Edits to a minibinder against NosD

The target was the nitrous oxide reductase family maturation protein NosD from an unclassified Candidatus Accumulibacter, possibly a single domain of it: MPVAAIREPGLILRLRPPLLRPARALLVAALLAALLSPLHATRAAAVPPPLQTWVDLTPTSGTLGAPLGVYAGPVVISRPIAIDGRGQITVDGGGKGTVVTLRASGVTLRGLHLKHSGDSHDGIDSGLLIENGSHNMIENNVIDNVLFGITLQG

The starting design was a 94-residue minibinder: MKFSNFAASASINYPGFFALPMPPKDLLKEYDEKSAKKLEKFFKEQLEKQSPGKDVEVEVKLGKDPLGRPAFRVGISISKDGEELADLPNYIAV

Modelled complex:
């Protein structure tokens, strides 16, 4: 019982967020539950989130800011951006198509694990496909479980 | 089998098609210079088929990949009339 709150009857609750009575307790509990929701997702066998979302948020000449972890492909990079996974970002193609496609010049792909392309020879399912690109930096990536490693198309 | 890749694909506009196939498993049974030469021949033959009218150079050596693992280091260079069209070093981790 806040004796101070009792002794200040003129103070409405504008500065007292501290203790929105039961309603604030419920809001805090809801926030804590929301904060724990990602933990439930990580403990479940969930489909990885798409890396494309983070690529789309990265401005031209910018650096991708995705957290370390496992992401779903496919990924299409159509602007010069930089990605450095530091060996701790995985892009999983899910066994369908090409994992990463570059349709740009001046892209940096560094420190990624690209895996699990499709197995279509007609599709030339690859770990990495580079279309019409120059000045791309491809460095320290691991590409595995793919039909073709790296494919260049002009 | 894994492809590990390092190095820049610098300043290269490649007007054709190039896909690096997985080598047959029998070429990967031994990690020695003889196997490196067989891989070199395999990649050169495959890439020449994909790149008619171009000069294909392939070099395969024993070495380490960028993570320090034993690997075949696969250097691939494609040019035409002295102009470099592609330079794409790769690795096959052992």
């Amino acid at each position: 019982m806040p004796v101070a709150a009792i002794r200040e009857p003129g103070l409405i609750l504008r500065l007292r967020p501290p203790l929105l009575r039961p309603a604030r307790a419920l809001l805090v509990a809801a926030l804590l539950a929301a904060l724990l929701s990602p933990l439930h997702a990580t403990r479940a066998a969930a489909v990885p989130p798409p890396l494309q979302t983070w690529v789309d948020l990265t401005p031209t000449s910018g650096t991708l800011g995705a957290p370390l972890g496992v992401y779903a492909g496919p990924v299409v990079i159509s602007r010069p951006i930089a990605i450095d996974g530091r060996g701790q970002i995985t892009v999983d193609g899910g066994g369908k198509g090409t994992v990463v496609t570059l349709r740009a010049s001046g892209v940096t792909l560094r420190g990624l694990h690209l895996k699990h392309s499709g197995d279509s020879h007609d599709g030339i399912d690859s770990g990495l496909l580079i279309e019409n690109g120059s000045h791309n930096m491809i460095e320290n990536n691991v590409i595995d479980n793919v039909l073709f490693g790296i494919t260049l198309q002009g | 089998m894994k492809f590990s890749n390092f190095a820049a694909s610098a300043s290269i506009n490649y007007p054709g098609f190039f896909a690096l196939p997985m080598p047959p498993k029998d070429l990967l049974k031994e990690y020695d210079e003889k196997s490196a030469k067989k891989l070199e021949k395999f990649f050169k033959e495959q890439l020449e088929k994909q790149s008619p009218g171009k000069d294909v150079e392939v070099e395969v050596k024993l070495g380490k990949d960028p993570l320090g693992r034993p690997a075949f280091r696969v250097g691939i260079s494609i040019s035409k009339d002295g102009e470099e069209l592609a330079d794409l070093p790769n690795y096959i981790a052992v």

The site lay mainly along the target's C-terminal strands and loops, from His135 to Gly154. The binder's first strand made backbone hydrogen bonds to target Gly149, Ile150 and Leu152, in a largely hydrophobic stretch. All structures and changes in binding described here were computed, not measured. Each mutant was compared with the best design up to that point, called the reference.

The first mutant combined Ser11 to Pro, Phe17 to Tyr and Ala86 to Leu. Ser11 had rested on target His135, Phe17 on target Ile124, Thr151 and Gln153, and Ala86 had grazed target Leu152. The mutant was predicted to far outperform the starting design and became the reference. Leu86 packed against target Leu152, Tyr17 lost target Thr151, and Pro11 brushed target Asn136 and Met137. Better hydrophobic packing or a stiffer loop may have helped, but no edit was tested alone.

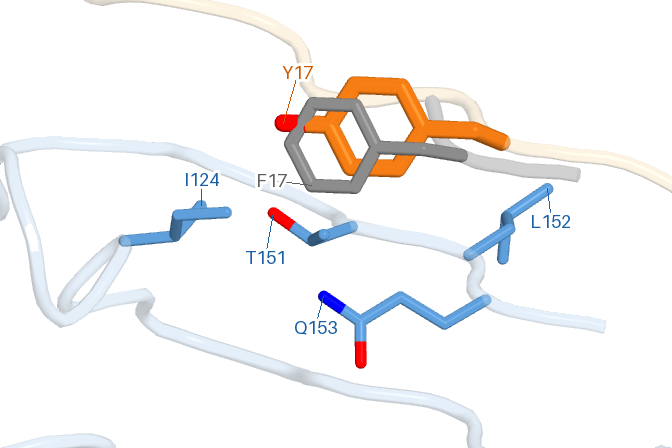
Phe17 to Tyr, with the old side chain gray, the new one orange, and target Ile124, Thr151, Leu152 and Gln153 blue. Here and below, any dashes link polar atoms that lie close in one sampled model; the discussion ignores those that don't recur across predictions.

Pro66 to Leu changed a loop residue that had no lasting target contact in the reference. With it introduced, predicted affinity rose sharply, and the edit was kept. Leu66 lay against target Arg86, Gly87 and Asn140. The binder shifted, so that its Ser9 hydrogen-bonded to target Glu139 and its Met22 met target Ile143, although its Leu86 left target Leu152. Leucine probably supplied a nonpolar surface that reached farther than proline could.

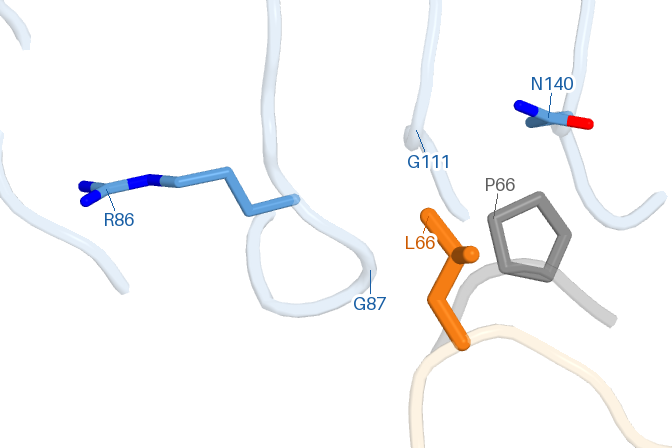
Pro66 to Leu near target Arg86, Gly87 and Asn140, with the old binder laid onto the new pose.

Ala8 to Pro altered a loop residue that just reached target Glu139. This mutant came out at predicted parity, and the reference stood. Pro8 made only glancing contact with target Arg110, Met137 and Glu139, which suggested that neither side chain contributed much.

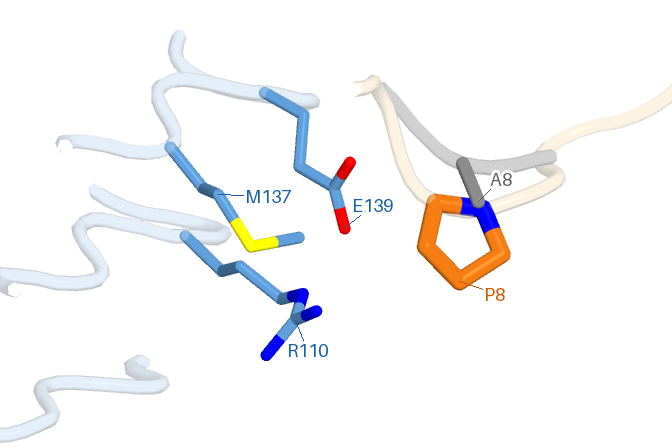
Ala8 to Pro beside target Arg110, Met137 and Glu139.

Pro21 to Leu replaced a first-strand residue that sat against target Phe148. The prediction flagged a loss of affinity, and the edit was dropped. Leu21 touched both Leu147 and Phe148 of the target, but the binder moved. Its Met22 came off target Ile143 and Val146, and its Ser9 lost the bond to target Glu139. Proline may have held the backbone in a shape that placed its neighbor well.

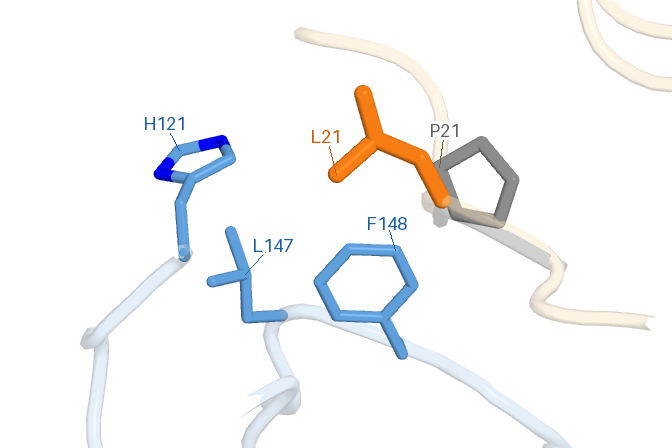
Pro21 to Leu beside target His121, Leu147 and Phe148.

Pro11 to Arg, Met22 to Ala and Ala93 to Leu came together, all in loops. Pro11 had covered target His135 and Met137, and Met22 had nestled among target Ile143, Val146, Leu147 and Gly149. Ala93 had bonded to the backbone of target Ile143 and touched target Asp144. The bottom line was much poorer predicted binding, and the set was discarded. The pose changed, and none of the new residues held a contact. Removing methionine from its hydrophobic patch was a plausible cause, though inseparable from the other edits.

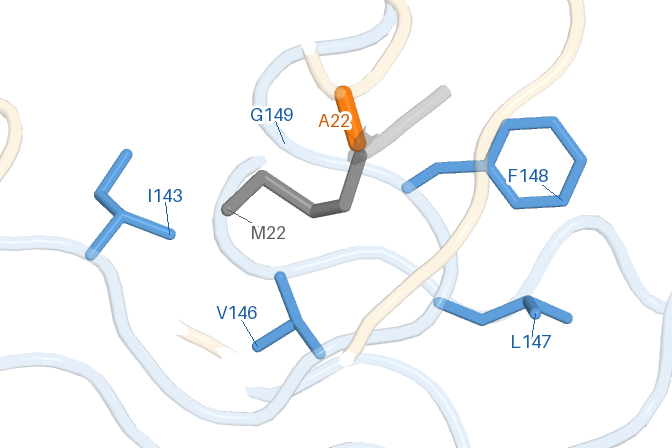
Met22 to Ala with target Ile143, Val146, Leu147, Phe148 and Gly149.

Gly16 to Met added a side chain where the binder's loop made a backbone hydrogen bond to target Gly154. The mutant was predicted to fall far short of the reference and was not kept. Met16 retained the bond and reached target Leu152, but the binder shifted and its Tyr14 lost that same leucine. The loop may have needed glycine's flexibility, or methionine may have competed for an occupied surface.

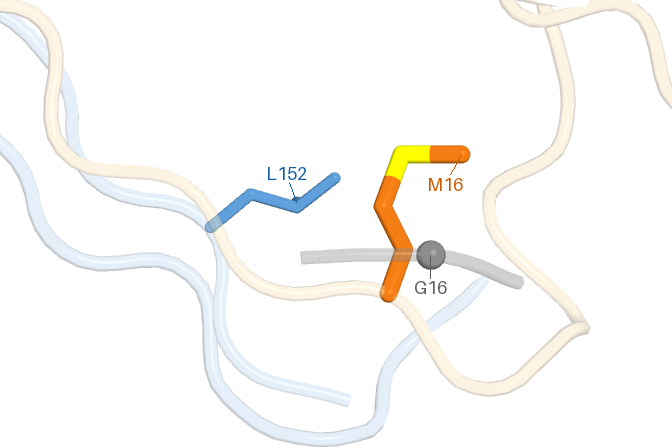
Gly16 to Met beside target Leu152.

The next mutant carried Ala8 to Met, Phe18 to Leu and Asn90 to Gly. Ala8 had grazed target Glu139, and Phe18 had lain against target Leu152. Asn90, in the fourth strand, had hydrogen-bonded to the backbone of target Ile138, Asn140 and Asn141 and to the Asn141 side chain. With these edits, modelled affinity fell steeply, and the reference stayed. Met8 made only light contacts and Leu18 kept those of phenylalanine, while Gly90 held nothing in the altered pose. Losing asparagine's hydrogen bonds was the likeliest explanation, although it was not isolated.

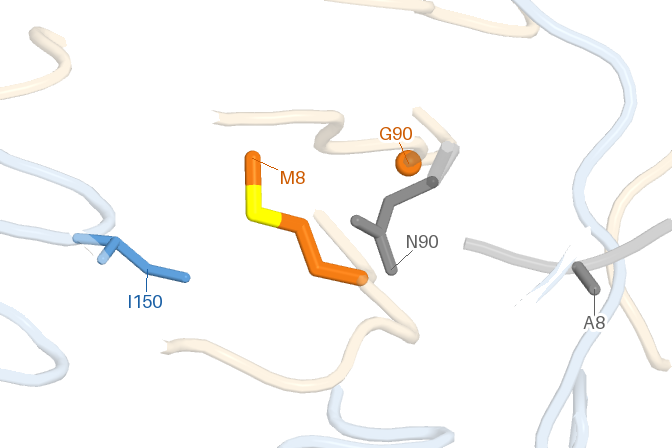
Asn90 to Gly and Ala8 to Met with target Ile150, the old binder laid onto the new pose.

Leu39 to Ile changed a residue in the binder's second helix that had no stable contact with the target. The mutant gave a predicted affinity gain and became the reference. Ile39 did not engage the target either, so the contacts did not explain the result.

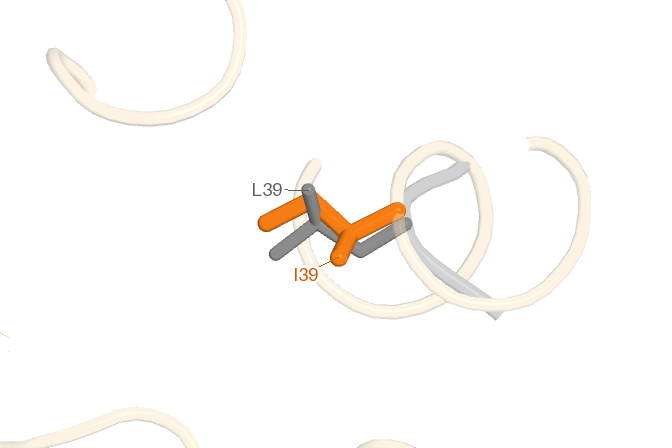
Leu39 to Ile, with no target residue near enough to draw.

Tyr17 to Glu, Ala19 to Leu and Leu20 to Thr all lay in the first strand. Tyr17 had leaned on target Gln153 and Ala19 on target Phe148 and Thr151, while Leu20 had paired with the backbone of target Gly149 and Ile150. A large affinity loss was flagged in the prediction, and none was retained. Glu17 hydrogen-bonded to target Gln153, Leu19 reached target Ile124, and Thr20 added a bond to the backbone of target Ile150. However, binder Pro11 and Ile12 lost their hold on target His135. The local gains apparently came at the expense of the overall fit.

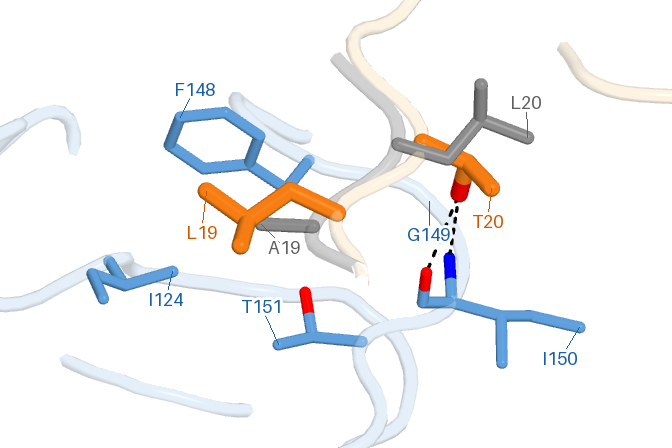
Leu20 to Thr and Ala19 to Leu with target Ile124, Phe148, Gly149, Ile150 and Thr151.

Tyr14 to Phe removed the hydroxyl from a loop residue resting on target Leu152. In the end, predicted binding was about the same, and tyrosine stayed. Phe14 made the same contact, so the ring probably mattered more than the hydroxyl.

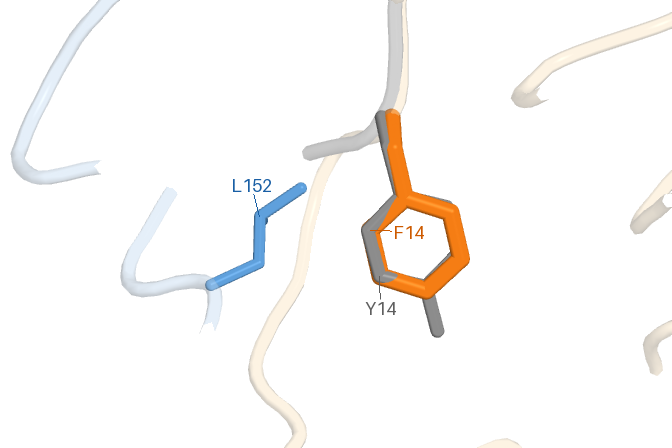
Tyr14 to Phe beside target Leu152.

Pro89 to Asn changed a fourth-strand residue that touched target Glu139 and bonded to the backbone of target Asn140. The mutant was predicted to perform like the reference and was not adopted. Asn89 kept the backbone bond but lost the packing, while binder Ser9 gained a bond to the backbone of target Ile138. Backbone pairing seemed to be this position's main contribution.

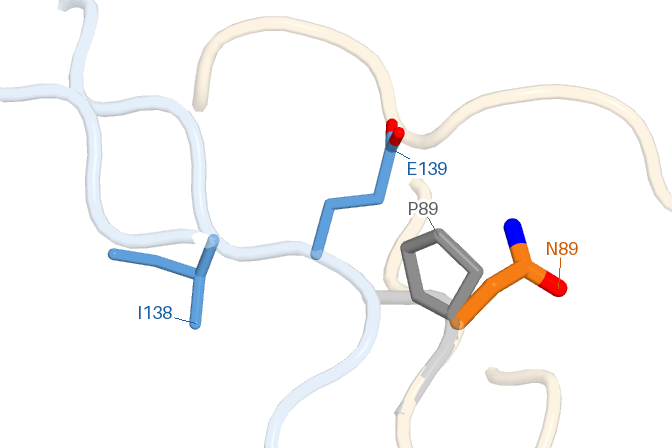
Pro89 to Asn beside target Ile138 and Glu139.

Leu66 to Ser put a small polar residue where leucine had covered target Arg86, Gly87 and Asn140. With serine in place, computed affinity dropped sharply, so leucine remained. Ser66 hydrogen-bonded to the backbone of target Gly87, which apparently could not make up for the lost packing.

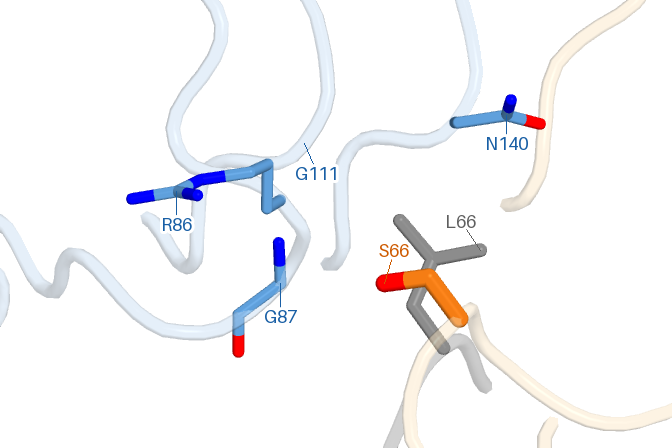
Leu66 to Ser near target Arg86, Gly87, Gly111 and Asn140.

Another mutant joined Ala19 to Pro, Leu88 to Glu and Tyr91 to Leu. Ala19 had touched target Phe148 and Thr151, and Leu88 target Ile138 and Ile150. Tyr91 had lain along target Asn140, Asn141 and Val142, with backbone bonds to target Asn141 and Ile143. The result was a large predicted loss, and the edits were dropped. The binder could not be placed reliably, so no new contacts could be read. Proline removes a backbone hydrogen-bond donor from a strand, and glutamate is costly to bury among isoleucines, so either could have contributed, as could losing the tyrosine ring.

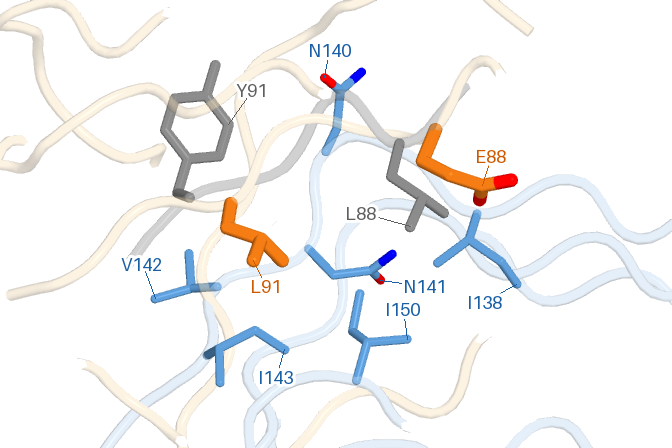
Tyr91 to Leu and Leu88 to Glu, laid onto the earlier pose, with target Ile138, Asn140, Asn141, Val142, Ile143 and Ile150.

Leu66 to Lys placed a long, charged side chain at leucine's contact with target Arg86, Gly87 and Asn140. The calculation flagged a large loss of affinity, and the reference was unchanged. Lys66 hydrogen-bonded to target Asn140 but lost the packing, and in the shifted pose binder Met22 left target Ile143 and Leu147. As with serine, a polar bond seemed a poor substitute for nonpolar contact. Repulsion from target Arg86 may have added to the cost.

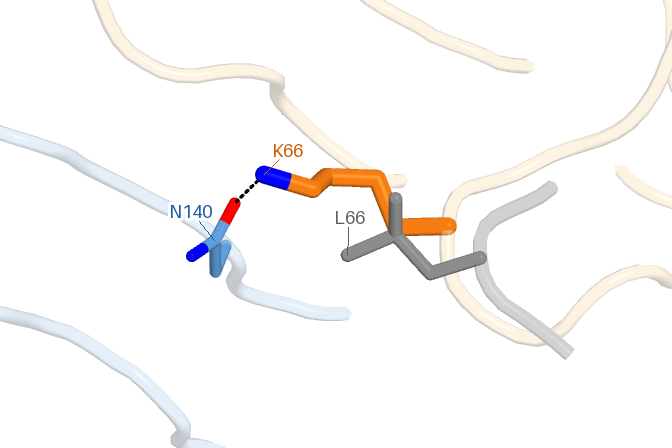
Leu66 to Lys beside target Asn140, with the old binder laid onto the new pose.

Phe6 to Tyr, Leu67 to Phe and Asp87 to Ser were tried together. Phe6 had skimmed target Asn140 and Asp87 target Ile138, while Leu67 had packed against target Gly87 and Gln88. The upshot was far poorer predicted binding, and the set was left behind. Tyr6 settled on target Ile143, Gly149 and Ile150, Phe67 only grazed target Asp144, and Ser87 held no contact. Binder Leu20 also lost its backbone bond to target Gly149. The rearrangement probably cost more than it gained, but could not be traced to one edit.

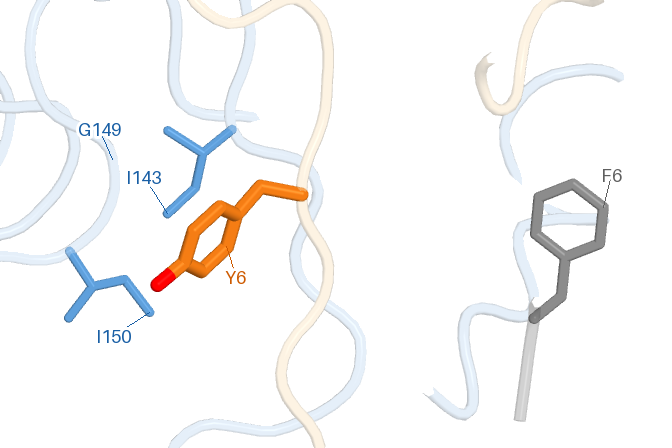
Phe6 to Tyr with target Ile143, Gly149 and Ile150, the old binder laid onto the new pose.

Tyr14 to Trp, Leu20 to Met and Tyr91 to Leu formed a further mutant. Tyr14 had touched target Leu152, Leu20 had paired with target Gly149 and Ile150, and Tyr91 had run along target Asn140 through Ile143. The mutant was predicted to underperform the reference by a wide margin and was not kept. Met20 preserved the backbone bonds, but the binder moved, Trp14 only brushed target Gly154, and Leu91 disengaged. Both mutants containing Leu91 fared badly, which pointed to a role for the tyrosine without proving it.

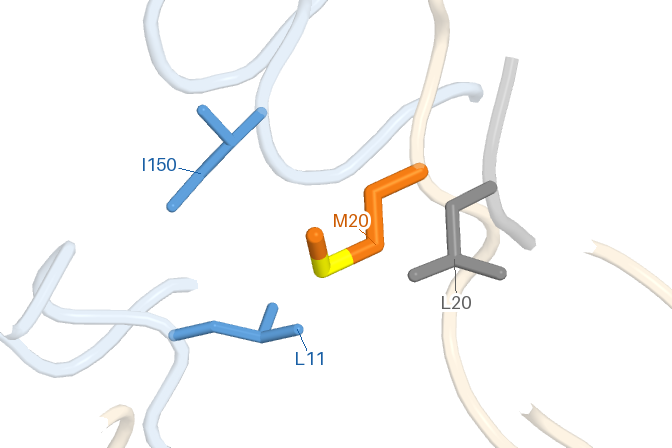
Leu20 to Met with target Leu11 and Ile150, the old binder laid onto the new pose.

The best design carried Ser11 to Pro, Phe17 to Tyr, Leu39 to Ile, Pro66 to Leu and Ala86 to Leu. It was predicted to bind far better than the start, with a confidently modelled interface. Its sequence was: MKFSNFAASAPINYPGYFALPMPPKDLLKEYDEKSAKKIEKFFKEQLEKQSPGKDVEVEVKLGKDLLGRPAFRVGISISKDGEELLDLPNYIAV

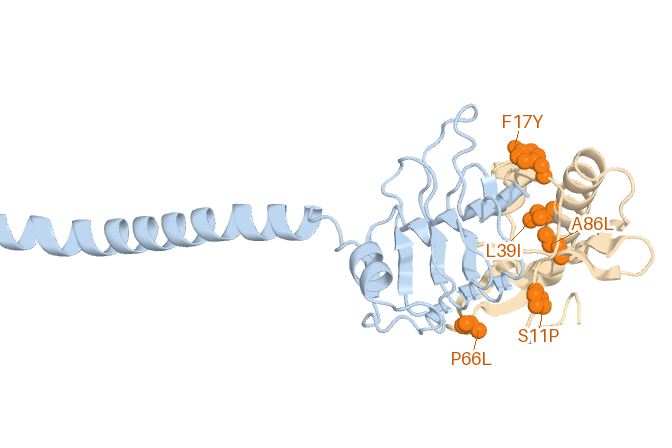
The final complex, with the target pale blue, the binder pale orange and the side chains that differ from the start as orange spheres.

Overall, the predictions favored backbone pairing along two stretches, binder residues 16 to 22 with target Leu147 to Gly154, and binder residues 89 to 93 with target Asn140 to Ile143. The clearest side-chain preference was for nonpolar leucine at binder position 66, well ahead of proline, serine and lysine. Single edits also favored glycine at 16, proline at 21 and, for unexplained reasons, isoleucine at 39. Combined edits suggested, less firmly, hydrophobic side chains at 22, 67 and 88, a small one at 19, proline at 11, hydrogen-bonding asparagine at 90 and an aromatic ring at 91. Position 14 accepted tyrosine or phenylalanine, 8 alanine or proline, and 89 proline or asparagine. The predictions disfavored replacing nonpolar packing with a polar bond at 66, and adding bulk in or beside the first strand that won a local contact while displacing the rest of the binder.